Side-chain changes at the interface between a nanobody and a HicB-like antitoxin protein

The starting design was a 112-residue nanobody modelled against a HicB-like antitoxin domain-containing protein from Bacillota, with all three complementarity-determining regions (CDRs) touching the target. Every structure described here, and every gain, loss or neutral effect, was computed rather than measured. Residues are numbered sequentially along each chain, not by an antibody scheme.

Target sequence: MKIGYYAIFDYNEYDEKEEAYGISISFPDIPECISCARSEEEGLLMAQEALKLNTLTMQVYELPKMTPLKDINLKDNEKAFFISYNTEDIDLSEFTFYDDEGNVIFLQRK

Starting nanobody sequence: EVQLVESGGGLVQAGGSLRLSCVASGITIEDAFMAWYRQPPGNERDWVATIFRYVTNSADSVKGRFTVSRDNAKNTLYLQMNSLEPEDTATYYCWDARNNIWGQGTLVTVSS

Co-folded model of the target and the binder:
Amino acid sequence: MKIGYYAIFDYNEYDEKEEAYGISISFPDIPECISCARSEEEGLLMAQEALKLNTLTMQVYELPKMTPLKDINLKDNEKAFFISYNTEDIDLSEFTFYDDEGNVIFLQRK
Amino acid sequence: EVQLVESGGGLVQAGGSLRLSCVASGITIEDAFMAWYRQPPGNERDWVATIFRYVTNSADSVKGRFTVSRDNAKNTLYLQMNSLEPEDTATYYCWDARNNIWGQGTLVTVSS
Repeated sequence: MKIGYYAIFDYNEYDEKEEAYGISISFPDIPECISCARSEEEGLLMAQEALKLNTLTMQVYELPKMTPLKDINLKDNEKAFFISYNTEDIDLSEFTFYDDEGNVIFLQRK
Repeated sequence: EVQLVESGGGLVQAGGSLRLSCVASGITIEDAFMAWYRQPPGNERDWVATIFRYVTNSADSVKGRFTVSRDNAKNTLYLQMNSLEPEDTATYYCWDARNNIWGQGTLVTVSS
């Protein structure tokens, strides 16, 4: 299953000569899903990781509707990127999950 | 084993302030993706605020009133809640996304 949403990269604090996390990353459709990066290249990887962390445990009916790029209002110093992953490409052994009672669980294979 | 323990809840009058704490063990919170959620009585668990490194975001209903932060030396996540309203009454939970671990919760009651 492919999961994808637009991420907004905010460069307002970005200085490419600095080794600081100057790029702020947000997802309009998933307000809890945020990240940051020191470069655009790192940001693409970090955005995908944040998306995985926030959506891997969702049921299909819990996934929000994707806002099309044309409906996203970009400010100055912002860029939009489509971030996606395929749930079939995830190595679930890299993640430890717990149920409501504290027992270790693994995500279902898709 | 990862454990998260919330504290700092209690009874407070509307307009008041509280600071919640979430002490983590088994993980280092400095680079952890962590969030606060709340469950009002008889309702589903709602997202409150997220922190990752130095970036944060919060739900529109609490924006400007609640601030998430952390103390890396104490391995502790905080939620500073100001201008509390009766609608903020809930059990507050911290969450570690990578491990999908929740704390046991701390009850906040805001009276009129």

In CDR2, Phe52, Arg53, Tyr54 and Val55 clustered around target Cys36, the end of a short strand beginning at Ile34, while binder Thr50 and Asn57 hydrogen-bonded to the backbone of the preceding loop. Framework Trp47 rested on that loop, and Phe33 of CDR1 lay between target Ile34 and the helix bearing Leu53 and Asn54. CDR3 met this helix through Ala97 and Arg98, and another target loop through Asn100 and Ile101. Each candidate was made from, and compared with, the best design so far, termed the baseline.

The first candidate changed arginine 53 to valine, threonine 56 to isoleucine, asparagine 57 to isoleucine and asparagine 100 to tyrosine, and binding was predicted to be far poorer. In the baseline, Arg53 lay against target Tyr21 and Cys36, Thr56 grazed target Ile34, Asn57 bonded to the backbone of target Pro31, and Asn100 met target Phe97. The mutant could not be placed reliably. Isoleucine cannot supply a side-chain hydrogen bond at position 57, but no single mutation could be blamed.

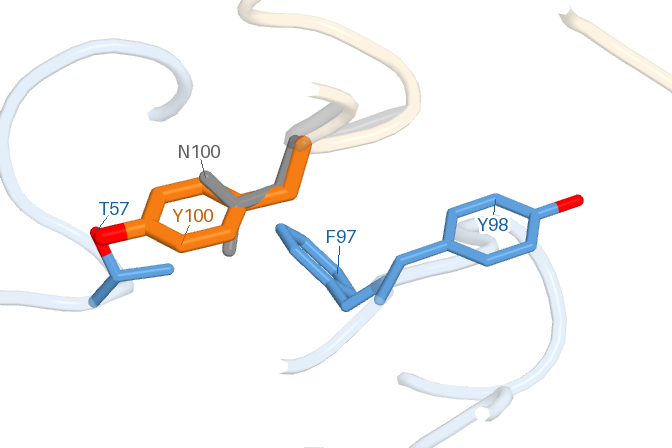
Asparagine 100 to tyrosine, overlaid on the baseline pose near target Thr57, Phe97 and Tyr98, with the old side chain gray, the new one orange and target residues blue. Only one of the repeated predictions is pictured each time, with dashes for its possible hydrogen bonds; the text goes by what most predictions agree on, which may be fewer bonds.

In terms of predicted binding, changing threonine 50 to arginine, phenylalanine 52 to tryptophan, arginine 53 to tyrosine and alanine 97 to tryptophan made the nanobody greatly inferior to the baseline. Thr50 had bonded to the backbone of target Glu32, Phe52 had covered target Ser35, Cys36 and Met46, and Ala97 had touched target Leu53. Enlarging all three may have crowded the interface, although no dependable pose emerged to confirm this.

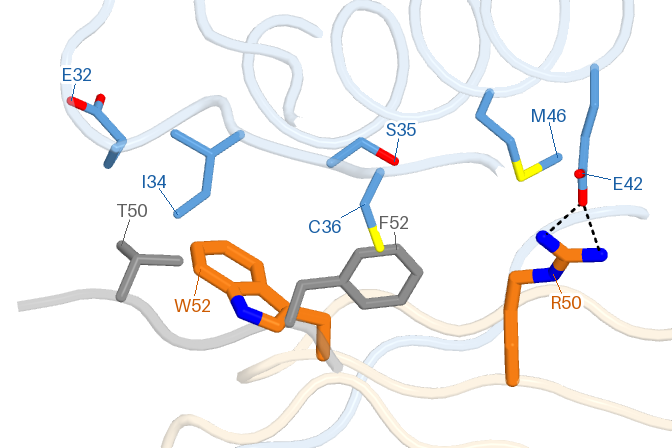
Phenylalanine 52 to tryptophan and threonine 50 to arginine, with target Glu32, Ile34, Ser35, Cys36 and Met46.

Assessment of threonine 50 to isoleucine, phenylalanine 52 to arginine, tyrosine 54 to asparagine and isoleucine 101 to threonine indicated severe harm to modelled binding. The set removed the Thr50 hydroxyl, two aromatic rings beside target Cys36, and some of the hydrophobic bulk facing target Tyr98. Any of these losses could have mattered, and the mutant's position was too uncertain to assign new contacts.

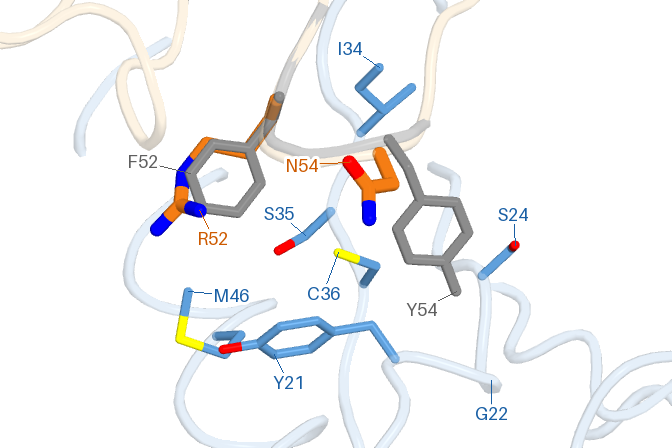
Tyrosine 54 to asparagine and phenylalanine 52 to arginine, overlaid on the baseline pose near target Tyr21, Ser35, Cys36 and Met46.

The isoleucine 51 to phenylalanine mutant looked like a large step backward in the predictions. Ile51 had only brushed target Ile34, and phenylalanine made no lasting contact. Nearby, binder Phe52 lost target Cys36, while binder Arg53 and Asn57 gained contacts with target Met46 and Ile34, respectively. The larger ring may therefore have acted indirectly, by reshaping CDR2.

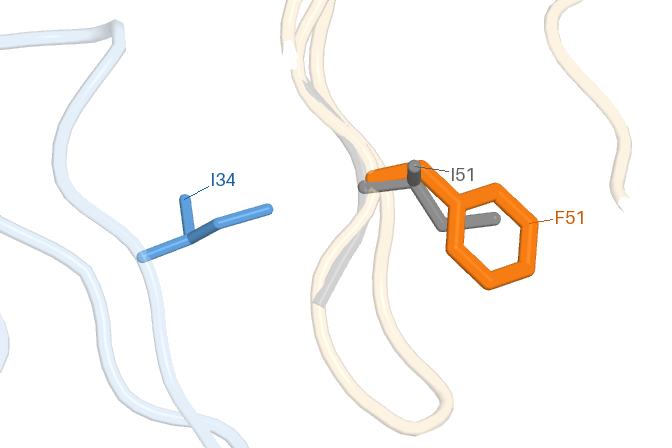
Isoleucine 51 to phenylalanine, with target Ile34.

For the modelled complex, arginine 98 to histidine was a strongly affinity-reducing change. Arginine had formed a salt bridge with target Glu49 and leaned on target Leu53. Histidine kept the latter contact and added target Phe95, but no longer engaged the glutamate. This shorter, mostly uncharged side chain may have offered too little in exchange for the lost interaction.

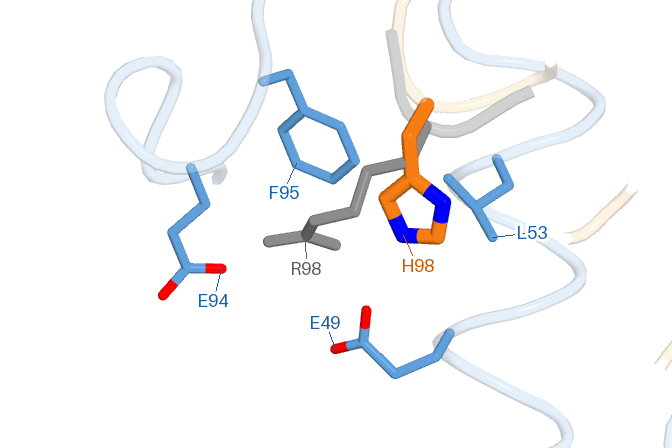
Arginine 98 to histidine, with target Glu49, Leu53, Glu94 and Phe95.

When asparagine 99 was changed to leucine, binding was expected to be much poorer. This CDR3 asparagine had skimmed target Thr96, Phe97 and Tyr98, whereas leucine settled against target Thr96 and Tyr98 and formed a main-chain hydrogen bond with the latter. Elsewhere, binder Phe52 again lost target Cys36. The local gains did not explain the result, though a closer fit at CDR3 may have come at the expense of CDR2.

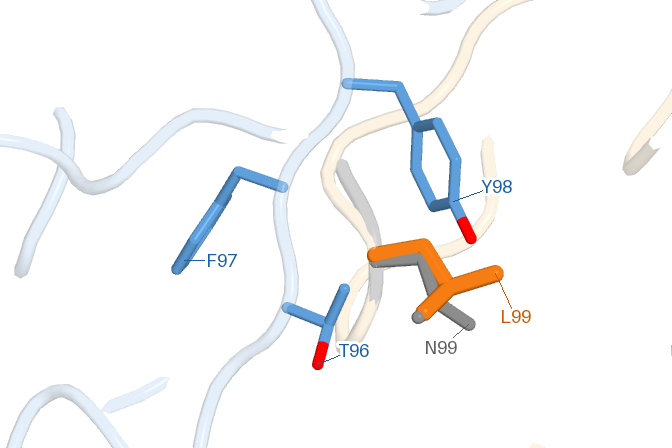
Asparagine 99 to leucine, with target Thr96, Phe97 and Tyr98.

With respect to computed binding, tyrosine 54 to histidine made the nanobody superior to the baseline. Both residues hydrogen-bonded to the backbone of target Tyr21 and lay against target Tyr21 and Cys36. Histidine thus preserved a flat, polar ring in a smaller form, but these contacts did not reveal why it was preferred. The mutation was carried forward.

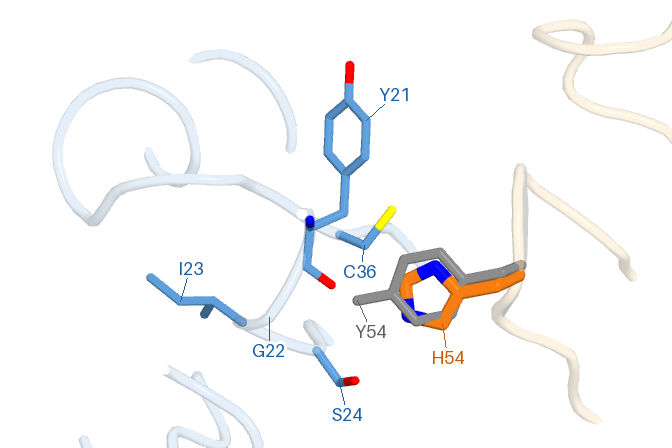
Tyrosine 54 to histidine, with target Tyr21, Ser24 and Cys36.

The candidate combining phenylalanine 33 to tyrosine, threonine 50 to asparagine, valine 55 to asparagine and alanine 97 to tryptophan appeared, by prediction, to be a major setback. Binder Phe33, Thr50 and Val55 had all touched target Ile34, and Ala97 had sat against target Leu53. Polar amides might suit the isoleucine poorly, and tryptophan might not fit beside the helix. Without a credible pose, these possibilities could not be separated.

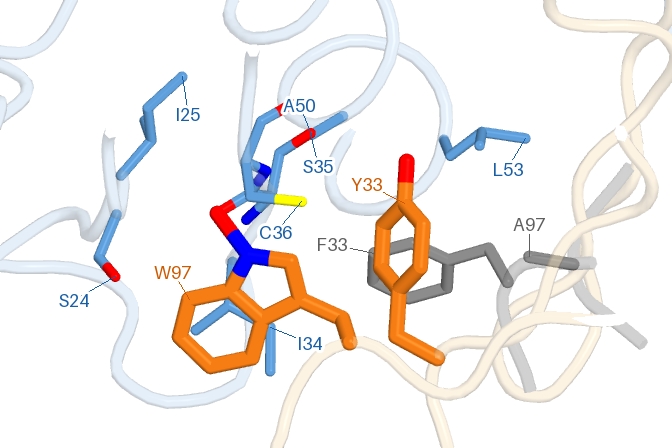
Phenylalanine 33 to tyrosine and alanine 97 to tryptophan, with target Ile34, Ala50 and Leu53.

Together, threonine 50 to isoleucine, phenylalanine 52 to glutamate, valine 55 to isoleucine and asparagine 57 to methionine sharply reduced predicted affinity. Both residues that had bonded to the target backbone at Pro31 and Glu32 became nonpolar, and a charge replaced the ring over target Ser35 and Cys36. This reversal of polar and nonpolar chemistry was a plausible cause, but the binding arrangement remained unresolved.

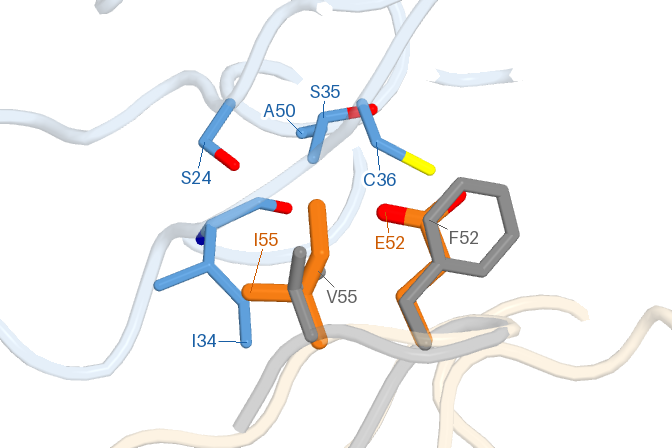
Valine 55 to isoleucine and phenylalanine 52 to glutamate, overlaid on the baseline pose near target Ser24, Ile34, Ser35 and Cys36.

With threonine 50 to asparagine as the only mutation, binding was predicted to be far poorer. Threonine offered a hydroxyl suited to the backbone of target Glu32 and a methyl group suited to target Ile34. Asparagine can also hydrogen-bond, yet the mutant had no well-defined placement, suggesting that reach and shape mattered here. Replacing Thr50 may likewise have contributed to the earlier combined losses.

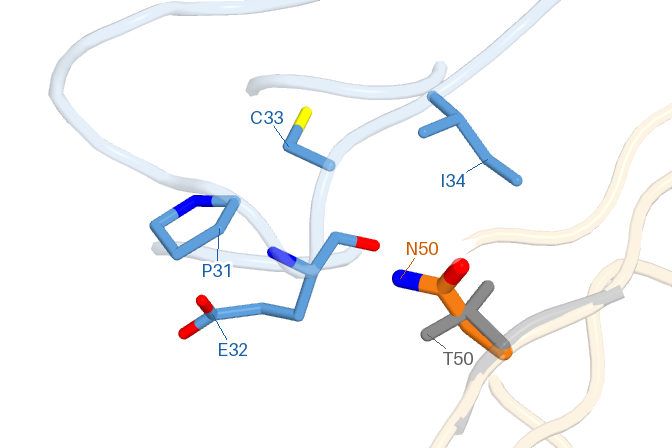
Threonine 50 to asparagine, overlaid on the baseline pose near target Pro31, Glu32, Cys33 and Ile34.

In modelled binding, phenylalanine 52 to leucine left the nanobody inferior to the baseline. Leucine retained target Ser35 but not Cys36, and binder Val55 lost its own contact with target Ser35. Hydrophobicity alone was apparently insufficient, and the broad aromatic ring probably covered the strand better.

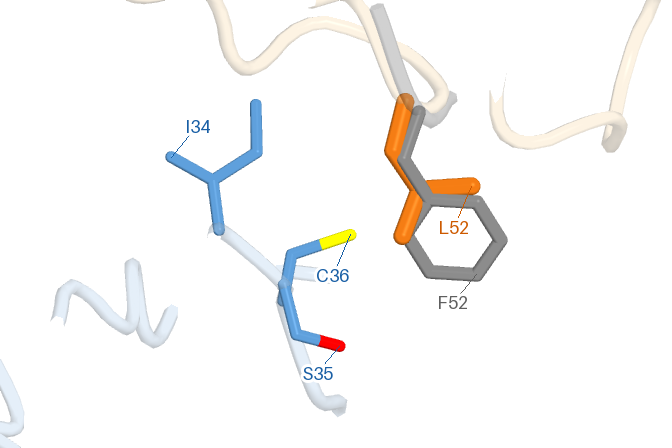
Phenylalanine 52 to leucine, with target Ile34, Ser35 and Cys36.

On evaluation, arginine 98 to tyrosine seemed neutral for predicted binding. The salt bridge with target Glu49 gave way to packing against target Leu53, so a positive charge was evidently dispensable. Tyrosine's larger ring may have compensated where histidine's had not. The baseline kept its arginine.

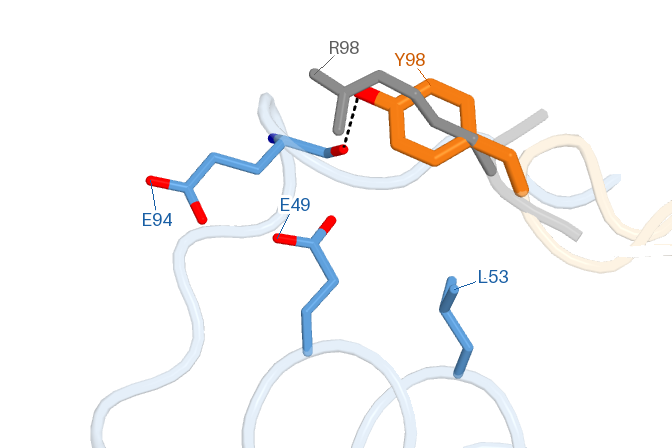
Arginine 98 to tyrosine, with target Glu49, Leu53 and Glu94.

The mutant carrying alanine 32 to serine, methionine 34 to leucine, valine 55 to methionine and arginine 98 to tyrosine emerged as a predicted improvement. Neither CDR1 position touched the target steadily, before or after. Met55 kept target Ile34 and Cys36 and exchanged Ser35 for Ser24, on another strand. Binder Tyr98 lay against target Glu49 and Leu53 in place of the salt bridge, while binder His54 lost its hydrogen bond to target Tyr21. Since the tyrosine alone had been neutral, the gain presumably required at least one of the other mutations, none of which was isolated. All four entered the baseline.

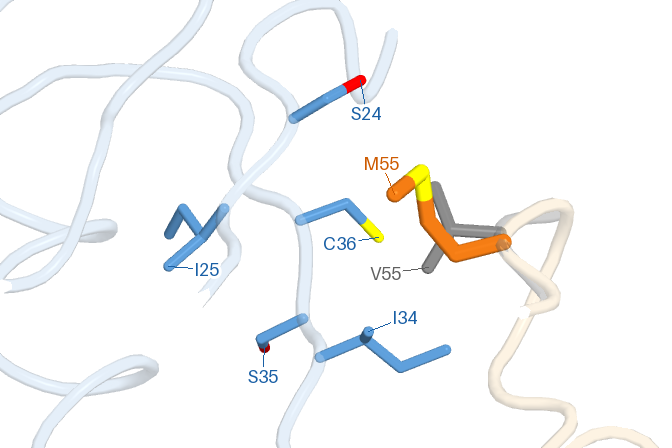
Valine 55 to methionine, with target Ser24, Ile34, Ser35 and Cys36.

Within the computed complex, alanine 97 to valine was a strongly affinity-reducing substitution. Valine still touched target Leu53, but binder Phe33 lost target Leu53 and Asn54 and met Ala50 instead. The branched side chain probably displaced that ring along the helix, implying little spare room at position 97.

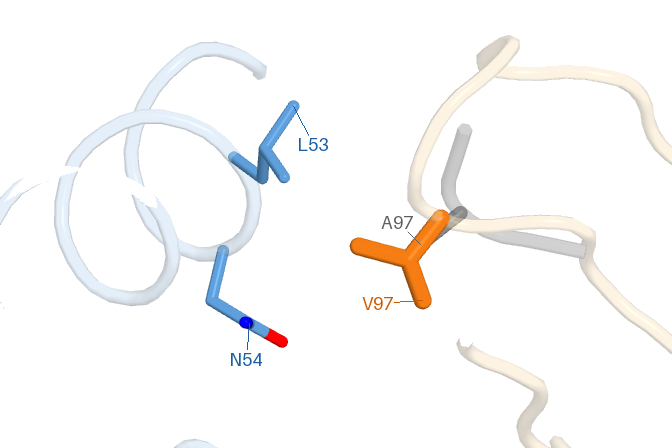
Alanine 97 to valine, with target Leu53 and Asn54.

When phenylalanine 33 was changed to tyrosine on its own, binding was expected to be better. Phenylalanine had offered only packing, against target Ile34, Leu53 and Asn54. Tyrosine lay against target Ile34, Ala50 and Leu53, and hydrogen-bonded to target Asn54 and the backbone of Glu32 and Ile34. Its hydroxyl appeared to satisfy polar groups bordering a hydrophobic patch. The mutation was retained, and its earlier poor showing probably reflected the changes that accompanied it.

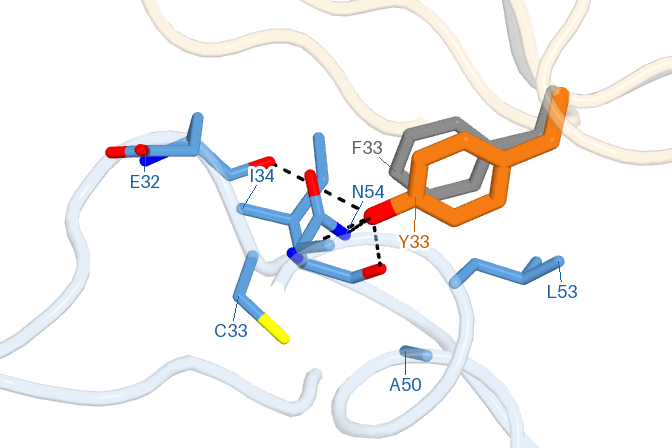
Phenylalanine 33 to tyrosine, with target Glu32, Ile34, Ala50, Leu53 and Asn54.

As to predicted binding, methionine 55 to glutamate put the nanobody on par with the baseline. Glutamate preserved the contacts with target Ser24 and Cys36 and added a hydrogen bond to the serine. The cost of partly withdrawing a charge from water may have offset that bond. Methionine was kept.

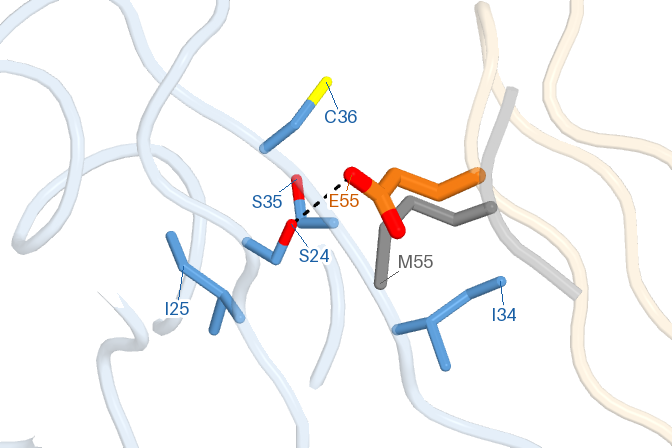
Methionine 55 to glutamate, with target Ser24, Ile34 and Cys36.

The best design overall carried alanine 32 to serine, phenylalanine 33 to tyrosine, methionine 34 to leucine, tyrosine 54 to histidine, valine 55 to methionine and arginine 98 to tyrosine. It was predicted to bind far better than the starting nanobody. In its confidently modelled interface, binder Tyr98 also hydrogen-bonded to target Glu49, and framework Glu44 lay near target Glu62, a possible repulsion that went untested.

Final nanobody sequence: EVQLVESGGGLVQAGGSLRLSCVASGITIEDSYLAWYRQPPGNERDWVATIFRHMTNSADSVKGRFTVSRDNAKNTLYLQMNSLEPEDTATYYCWDAYNNIWGQGTLVTVSS

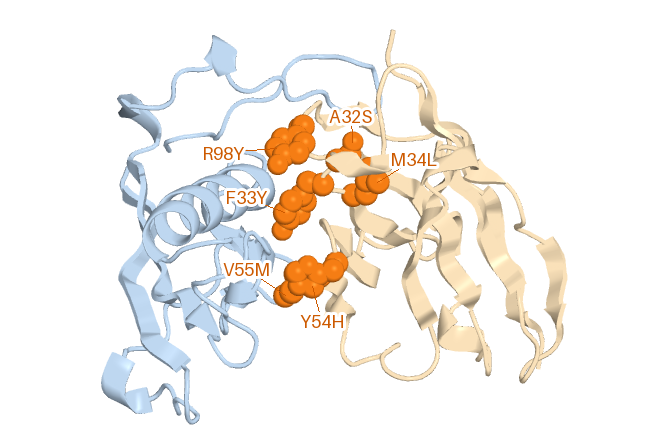
The whole final complex, with the target pale blue, the nanobody pale orange and side chains that differ from the start shown as orange spheres.

Taken together, the predictions favored a binder that covered the target's Ile34 to Cys36 strand and the helix around Leu53 while hydrogen-bonding to the backbone at Pro31 and Glu32. On the nanobody, the clearest preferences were a hydroxyl-bearing ring at position 33, threonine at 50, phenylalanine at 52, histidine over tyrosine at 54 and a small alanine at 97. Position 55 accepted methionine or glutamate, both of which reached target Ser24, and position 98 accepted arginine or tyrosine but not histidine. Binder Trp47, Arg53, Asn57, Asn100 and Ile101 completed the interface but were never varied alone. The predictions argued against added bulk at 51 or 97, leucine at 99 and every tested replacement of Thr50 or Phe52, and they suggested that new contacts were of little value when they disturbed the aromatic packing at positions 33 and 52.